How does a binder grip a surface where oily side chains lie among charges of both signs? That is the problem posed by this site on the heavy-metal-binding protein of Flavobacterium croceum. Covering hydrophobic groups is generally favorable, but burying a charge is costly unless it finds a partner.

The target sequence: MSFKKLFSICILASLISCLGYSPTPYFTRLAEEQKCDNPPTQVDLYFEGEPTNFSYTKIGIIEVKGGYTDKDDVVINSMKQEAIKRCCNAIIGIKKMYSTEQMGILFDSKNQEKYQAVVYYGIAVQKK

The starting binder, a nanobody: DVQLVESGGGLVQPGGSLRLSCAASGRISSNTHFGWFRQAPGKAREFVVAIVGGFVVNDAVSLEGRFTISRDNAKNTVYLQINSLRPEDTAVYYCASLDRRRSEVSLKPESFDYWGQGTLVTVSS

Backbone model:
């Protein structure tokens, strides 16, 4: 894979972040941090209950909570980008949950409405 | 703020079992994750087990199979079941909570925001 293709992928991810709507991922580290000289070009997704017929090293747990109108695909894409950042080529045990969150009412920063945010959890791994 | 109160410690014989409880109250949200730590006399506080996003994270092989964490969301209570107790398990056991506001955390004591007062487990020979 050429350096230009890796660079293009990083630029696209940056442009998505610059649009200001990508939900923030949270990472719980399970393995010692290592330098990522060759980030993967794709991330395989395995949902909870799905068989993983490969050996792997657990790197960390990714949690992404969507904002007010964020759909599953936006949240999952954020998970993939976080896995790439951590040199992980797969996310296993992916599960969807909901969280009650608050959103400010227009022109009234002290009043907030409750809504259900989509939350995804997964274990970022490096396939052996 | 989160308040954590441990209970269930005591004196047990080697090979025995205990179930520790951690009652949680206060500002608990979907971002609140729980773990158990322990501190033996004269030693640093060490990680035992945690629940993060429904995933159980255990320390080292030496604890595997003897320490089981569970959570009852209806009671806002976290449990630690300790089986096959050994004298080296003698320690004060702490429940701790972690608020997932930081973009990256580890399961070290420094990452946990709130702590219970601890419950003493003594395993006599």
């Amino acid at each position: 894979m050429s350096f230009k293709k890796l660079f293009s992928i990083c630029i696209l991810a940056s442009l998505i972040s610059c649009l200001g709507y990508s939900p923030t991922p949270y990472f719980t580290r399970l393995a010692e941090e290592q330098k990522c000289d060759n980030p993967p070009t794709q991330v395989d997704l395995y949902f909870e209950g799905e068989p993983t017929n490969f050996s792997y090293t657990k790197i960390g747990i990714i949690e992404v909570k969507g904002g007010y109108t964020d759909k599953d695909d936006v949240v999952i894409n954020s998970m993939k980008q976080e896995a790439i950042k951590r040199c992980c080529n797969a996310i296993i045990g992916i599960k969807k949950m909901y969280s009650t969150e608050q959103m400010g009412i227009l022109f009234d920063s002290k009043n907030q409405e409750k809504y259900q945010a989509v939350v995804y959890y997964g274990i970022a791994v490096q396939k052996k | 703020d989160v308040q954590l109160v441990e209970s269930g410690g005591g004196l047990v014989q080697p090979g025995g079992s205990l179930r520790l409880s951690c009652a949680a109250s206060g500002r608990i949200s979907s971002n609140t994750h729980f773990g158990w730590f322990r501190q033996a006399p004269g030693k640093a506080r060490e990680f035992v087990v945690a629940i993060v996003g429904g995933f159980v994270v255990n320390d080292a092989v030496s604890l595997e199979g003897r320490f089981t964490i569970s959570r009852d969301n209806a009671k806002n209570t976290v449990y630690l079941q300790i089986n096959s107790l050994r004298p080296e398990d003698t320690a004060v056991y702490y429940c701790a909570s972690l608020d997932r506001r930081r973009s990256e955390v580890s399961l070290k004591p420094e990452s946990f925001d709130y702590w219970g007062q601890g419950t003493l487990v003594t395993v006599s020979s």

Residues are numbered sequentially along each chain, not by an antibody scheme, and all substitutions are in the binder. Every structure and binding change here is a computed prediction, not a measurement.

## Design 1: V52A

Q: Binder V52, in CDR2, rests against target I61. What is the expected effect of V52A on binding?

A: Essentially none, so the starting sequence remains the working design. Alanine only grazes I61, suggesting that this contact contributes little.

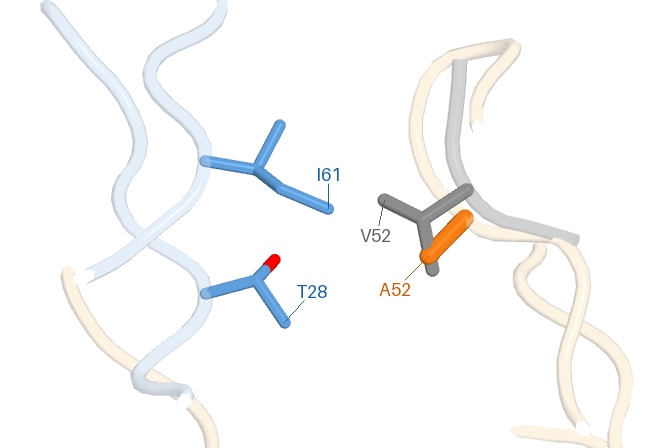
V52A with target T28 and I61, showing the old side chain in gray, the new one in orange and target residues in blue. Throughout, dashed lines are the polar contacts of just the one model drawn; some don't hold up in repeat predictions, and the text doesn't count them.

## Design 2: E104K

Q: In CDR3, binder E104 touches target F27 and forms salt bridges with R29 and R86, close to the acidic E33. True or false: E104K strengthens binding.

A: False; predicted binding gets far weaker, and E104 stays. The complex cannot be modelled reliably, but a lysine would plausibly be repelled by both arginines.

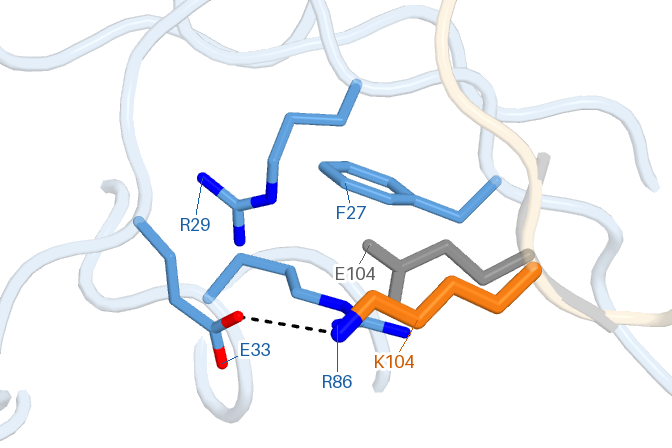
E104K with target F27, R29, E33 and R86.

## Design 3: F55S

Q: Binder F55, in CDR2, covers target I61, G93, K95, Y121, G122 and I123. Does F55S gain or lose affinity?

A: It loses predicted affinity and is dropped. Serine merely brushes Y121, probably leaving a largely hydrophobic patch uncovered.

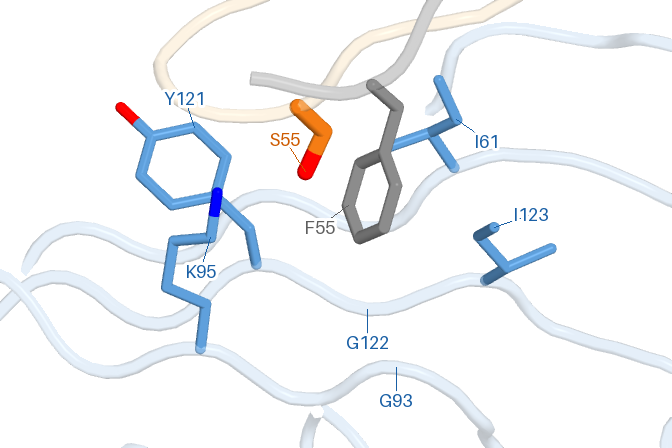
F55S with target I61, Y121 and I123.

## Design 4: S103R

Q: Binder S103, in CDR3, makes a backbone-to-backbone hydrogen bond with target F27. What should S103R do to binding?

A: It is expected to enhance binding, and joins the working design. Arginine keeps that bond, lies against target T24 and P25, hydrogen-bonds to the P25 backbone and forms a salt bridge with E82. These additions seem to outweigh the nearby positive charge of target K85.

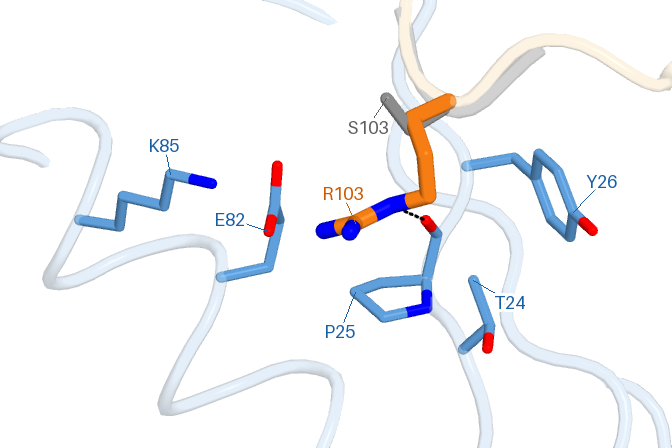
S103R with target T24, P25, E82 and K85.

## Design 5: V57L+R102V

Q: Binder V57, in CDR2, now lightly touches target L30 and I61, while binder R102, in CDR3, grazes target Y26. True or false: V57L+R102V strengthens binding.

A: False; modelled binding falls sharply, and both are discarded. Leucine settles against I61, valine still grazes Y26, and binder R100 loses a hydrogen bond to the target F27 backbone. This pair cannot show how much each substitution costs.

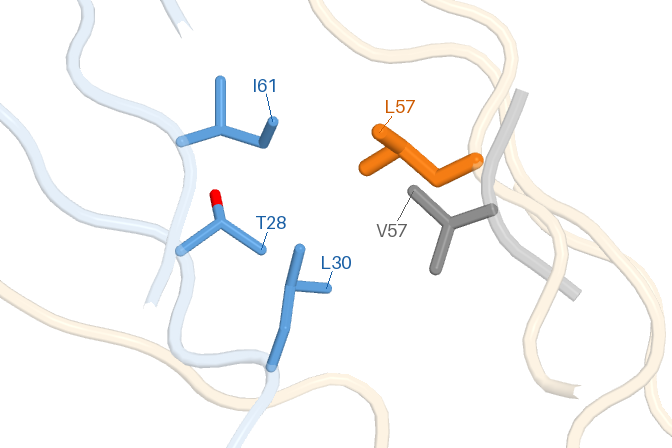
V57L with target T28, L30 and I61.

## Design 6: F55Q

Q: The ring of binder F55 spans the target patch around I61, Y121 and I123. Does F55Q gain or lose affinity?

A: It loses computed affinity, so F55 remains. Glutamine touches I61 and hydrogen-bonds to the target G93 backbone, apparently a poor trade for broad aromatic packing.

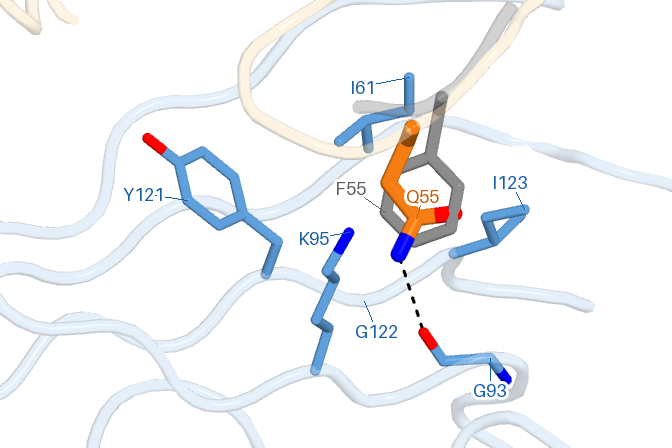
F55Q with target I61, G93, Y121 and I123.

## Design 7: R102I

Q: Binder R102 makes only glancing contact with target Y26. What is the expected effect of R102I?

A: It is expected to diminish binding, and is set aside. Isoleucine touches Y26 just as lightly, so the contacts do not explain the loss.

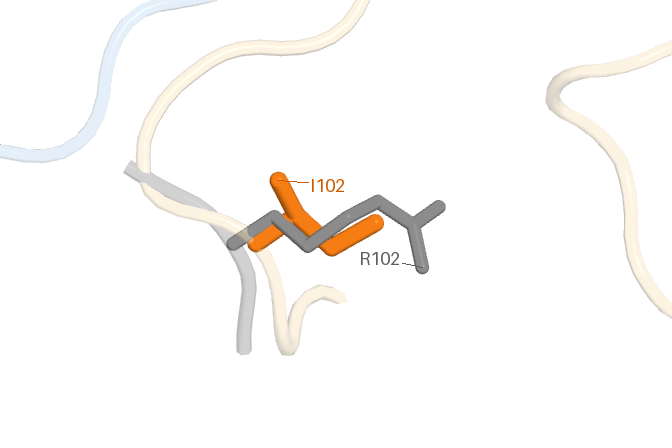
R102I, with no target residue close enough to draw.

## Design 8: L98R

Q: Binder L98, in CDR3, has no consistent target contact. True or false: L98R strengthens binding.

A: True, predicted binding improves, and the working design takes on L98R. The longer, polar side chain hydrogen-bonds to target T28, which binder V52 now also touches. Binder R100 gives up its bonds to T28 and the F27 backbone and leans on target E63, so the gain may reflect a wider rearrangement.

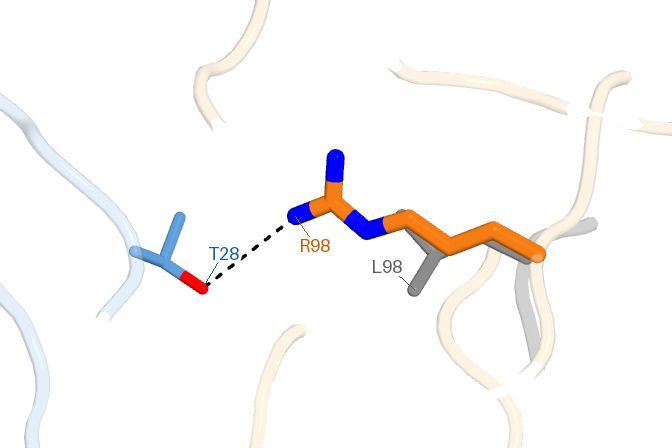
L98R with target T28.

## Design 9: R101Y

Q: Binder R101, in CDR3, skims target Y26. Does R101Y gain or lose affinity?

A: Neither; predicted affinity is conserved, and R101 stays. Tyrosine also only skims Y26, consistent with a peripheral position.

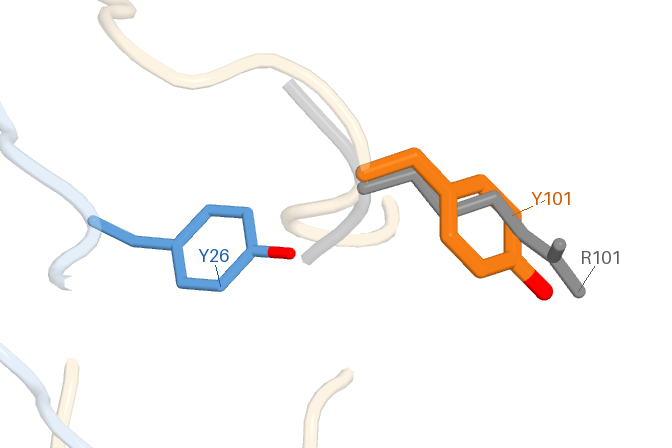
R101Y with target Y26.

## Design 10: N31R+G54P

Q: Binder N31, in CDR1, currently hydrogen-bonds to target Y121, and the backbone of binder G54, in CDR2, to target K95. What should N31R+G54P do to binding?

A: The pair is expected to enhance it, and both enter the working design. Arginine forms a salt bridge with target E63 and lies along K65 and S99, while proline nestles against target K95, M97 and Y121. Charge pairing, added packing or a stiffer loop could each help, but neither substitution is tested alone.

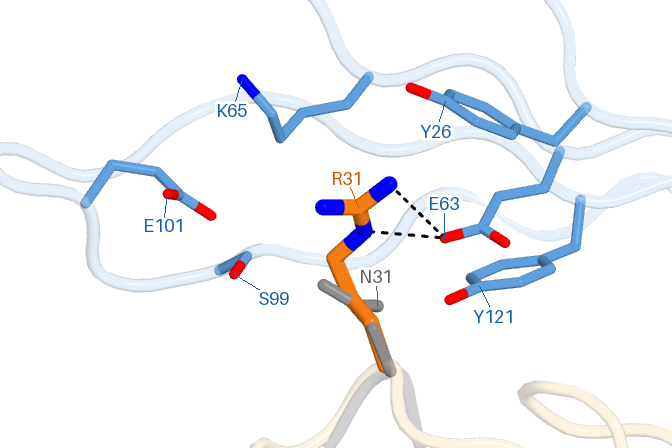
N31R with target E63, K65, S99 and Y121.

## Design 11: R31M+R103F

Q: Binder R31 pairs with target E63, while binder R103 touches target T24 and bonds to the P25 and F27 backbones. True or false: R31M+R103F strengthens binding.

A: False; computed binding gets weaker, so both arginines stay. Methionine finds no lasting contact. Phenylalanine meets target T24 and Y26 and keeps the F27 bond, but loses the one to P25. Either missing polar interaction could matter.

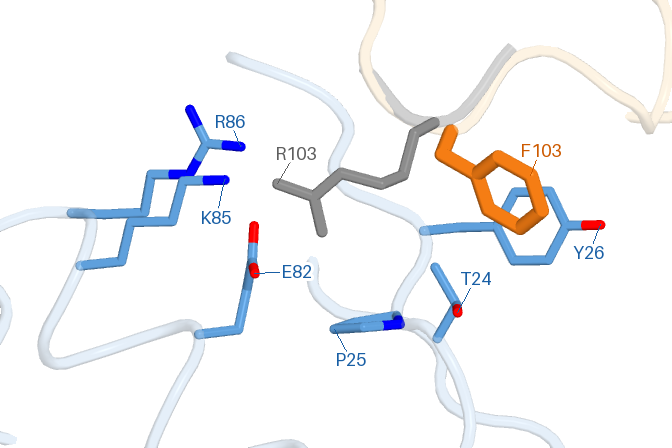
R103F with target T24, P25 and Y26.

## Design 12: V105Y

Q: Binder V105, in CDR3, pairs its backbone with those of target F27 and R29 and touches T28. Does V105Y gain or lose affinity?

A: Neither; modelled affinity holds, and V105 is retained. Tyrosine keeps those contacts and adds target Y26, suggesting that the backbone matters more than the side chain here.

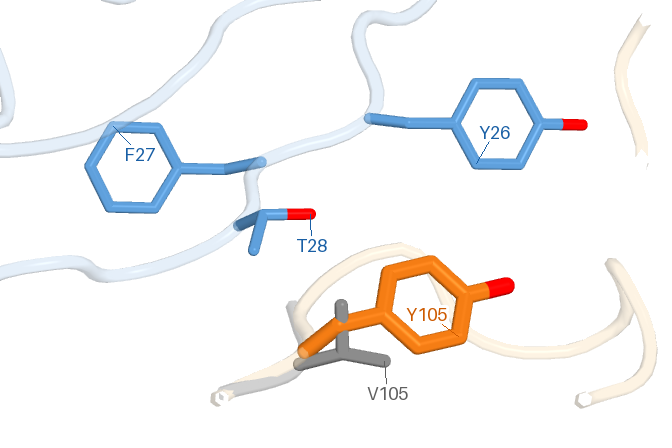
V105Y with target Y26, F27 and T28.

## Design 13: E104W

Q: Binder E104 still bridges target R29 and R86 beside F27. What is the expected effect of E104W?

A: It is expected to diminish binding, and is dropped. Tryptophan lies against target K85 and R86 but cannot form salt bridges. The loss is milder than with lysine, as one would expect if negative charge is what suits this spot.

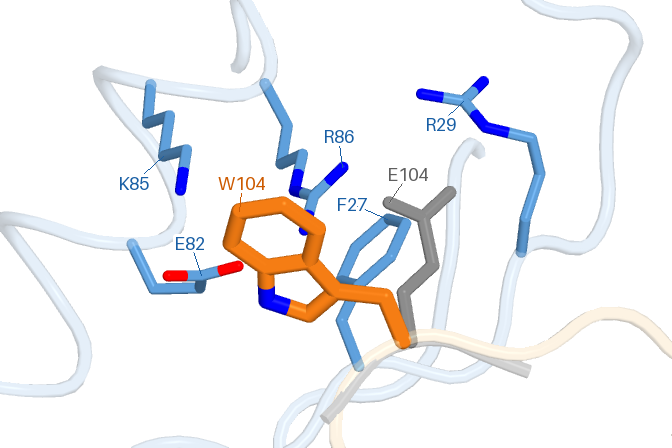
E104W with target F27, R29, K85 and R86.

## Design 14: R103T

Q: Binder R103 contacts target T24, P25 and F27, near the positive K85. True or false: R103T strengthens binding.

A: False; predicted binding is essentially unchanged, and R103 stays. Threonine keeps the F27 backbone bond and touches target Y26. Arginine's earlier advantage over serine may therefore owe more to packing than to charge.

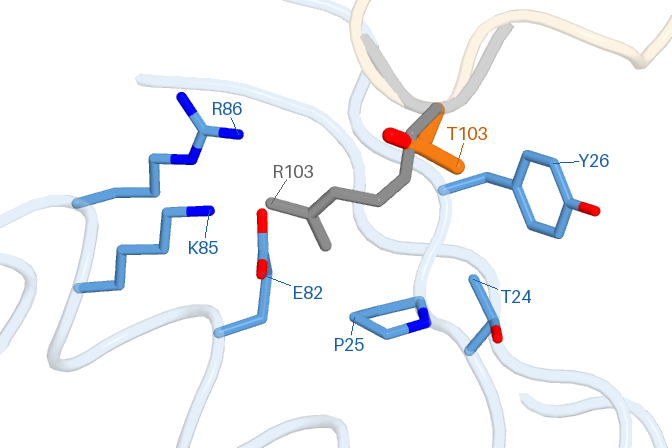
R103T with target T24, P25, Y26 and K85.

## Design 15: P54V+R102D

Q: Binder P54 sits against target K95, M97 and Y121, and binder R102 brushes target Y26. Does P54V+R102D gain or lose affinity?

A: It loses a great deal of predicted affinity, and neither is kept. Valine holds M97 and Y121 but lets go of K95, while aspartate still brushes Y26. Since R102I alone is unfavorable, removing that arginine may contribute, though the two effects cannot be separated.

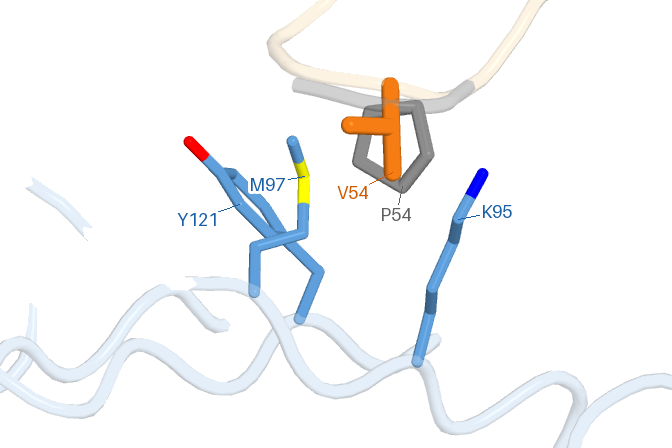
P54V with target K95, M97 and Y121.

## Design 16: R31W+R103L

Q: Binder R31 meets target E63, K65 and S99, and binder R103 meets target T24, P25 and F27. What should R31W+R103L do to binding?

A: The pair is expected to weaken it, leaving the working design unchanged. Tryptophan covers target E63, K65 and V119 and hydrogen-bonds to S99, while leucine touches target T24 and Y26. These contacts may not repay the lost E63 salt bridge and P25 hydrogen bond.

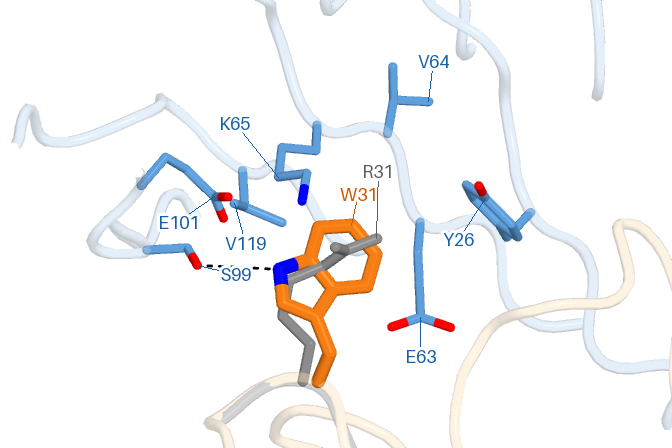
R31W with target E63, K65, S99 and V119.

## What this target wants

The best design is N31R+G54P+L98R+S103R, with a confidently modelled interface and far better predicted binding than the start.

Its sequence: DVQLVESGGGLVQPGGSLRLSCAASGRISSRTHFGWFRQAPGKAREFVVAIVGPFVVNDAVSLEGRFTISRDNAKNTVYLQINSLRPEDTAVYYCASRDRRRREVSLKPESFDYWGQGTLVTVSS

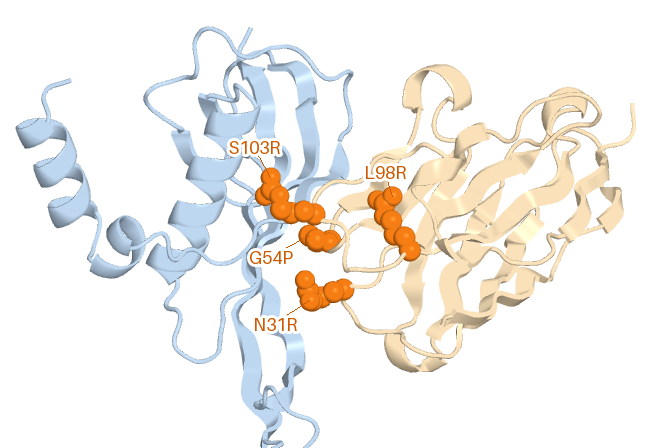
The final complex, with the target pale blue, the binder pale orange and the side chains that differ from the start as orange spheres.

The predictions favor a CDR3 that runs along the target strand at F27 and R29, held by backbone bonds from binder positions 103 and 105. There is some freedom in those side chains: arginine or threonine at 103, valine or tyrosine at 105. Between them, an acidic residue at 104 is favored to meet target R29 and R86. In CDR2, an aromatic ring at 55 suits the target patch of I61, Y121 and I123.

They also favor arginine at binder position 31, joining binder R100 at target E63, together with proline at 54. Arginine is preferred at 98, although its bond to target T28 does not persist in the final model, and at 102, for reasons the contacts leave open. The changes to avoid are a polar replacement for binder F55, the loss of R102, hydrophobic replacements at 31 and 103 together, and removing or, especially, reversing the charge at 104.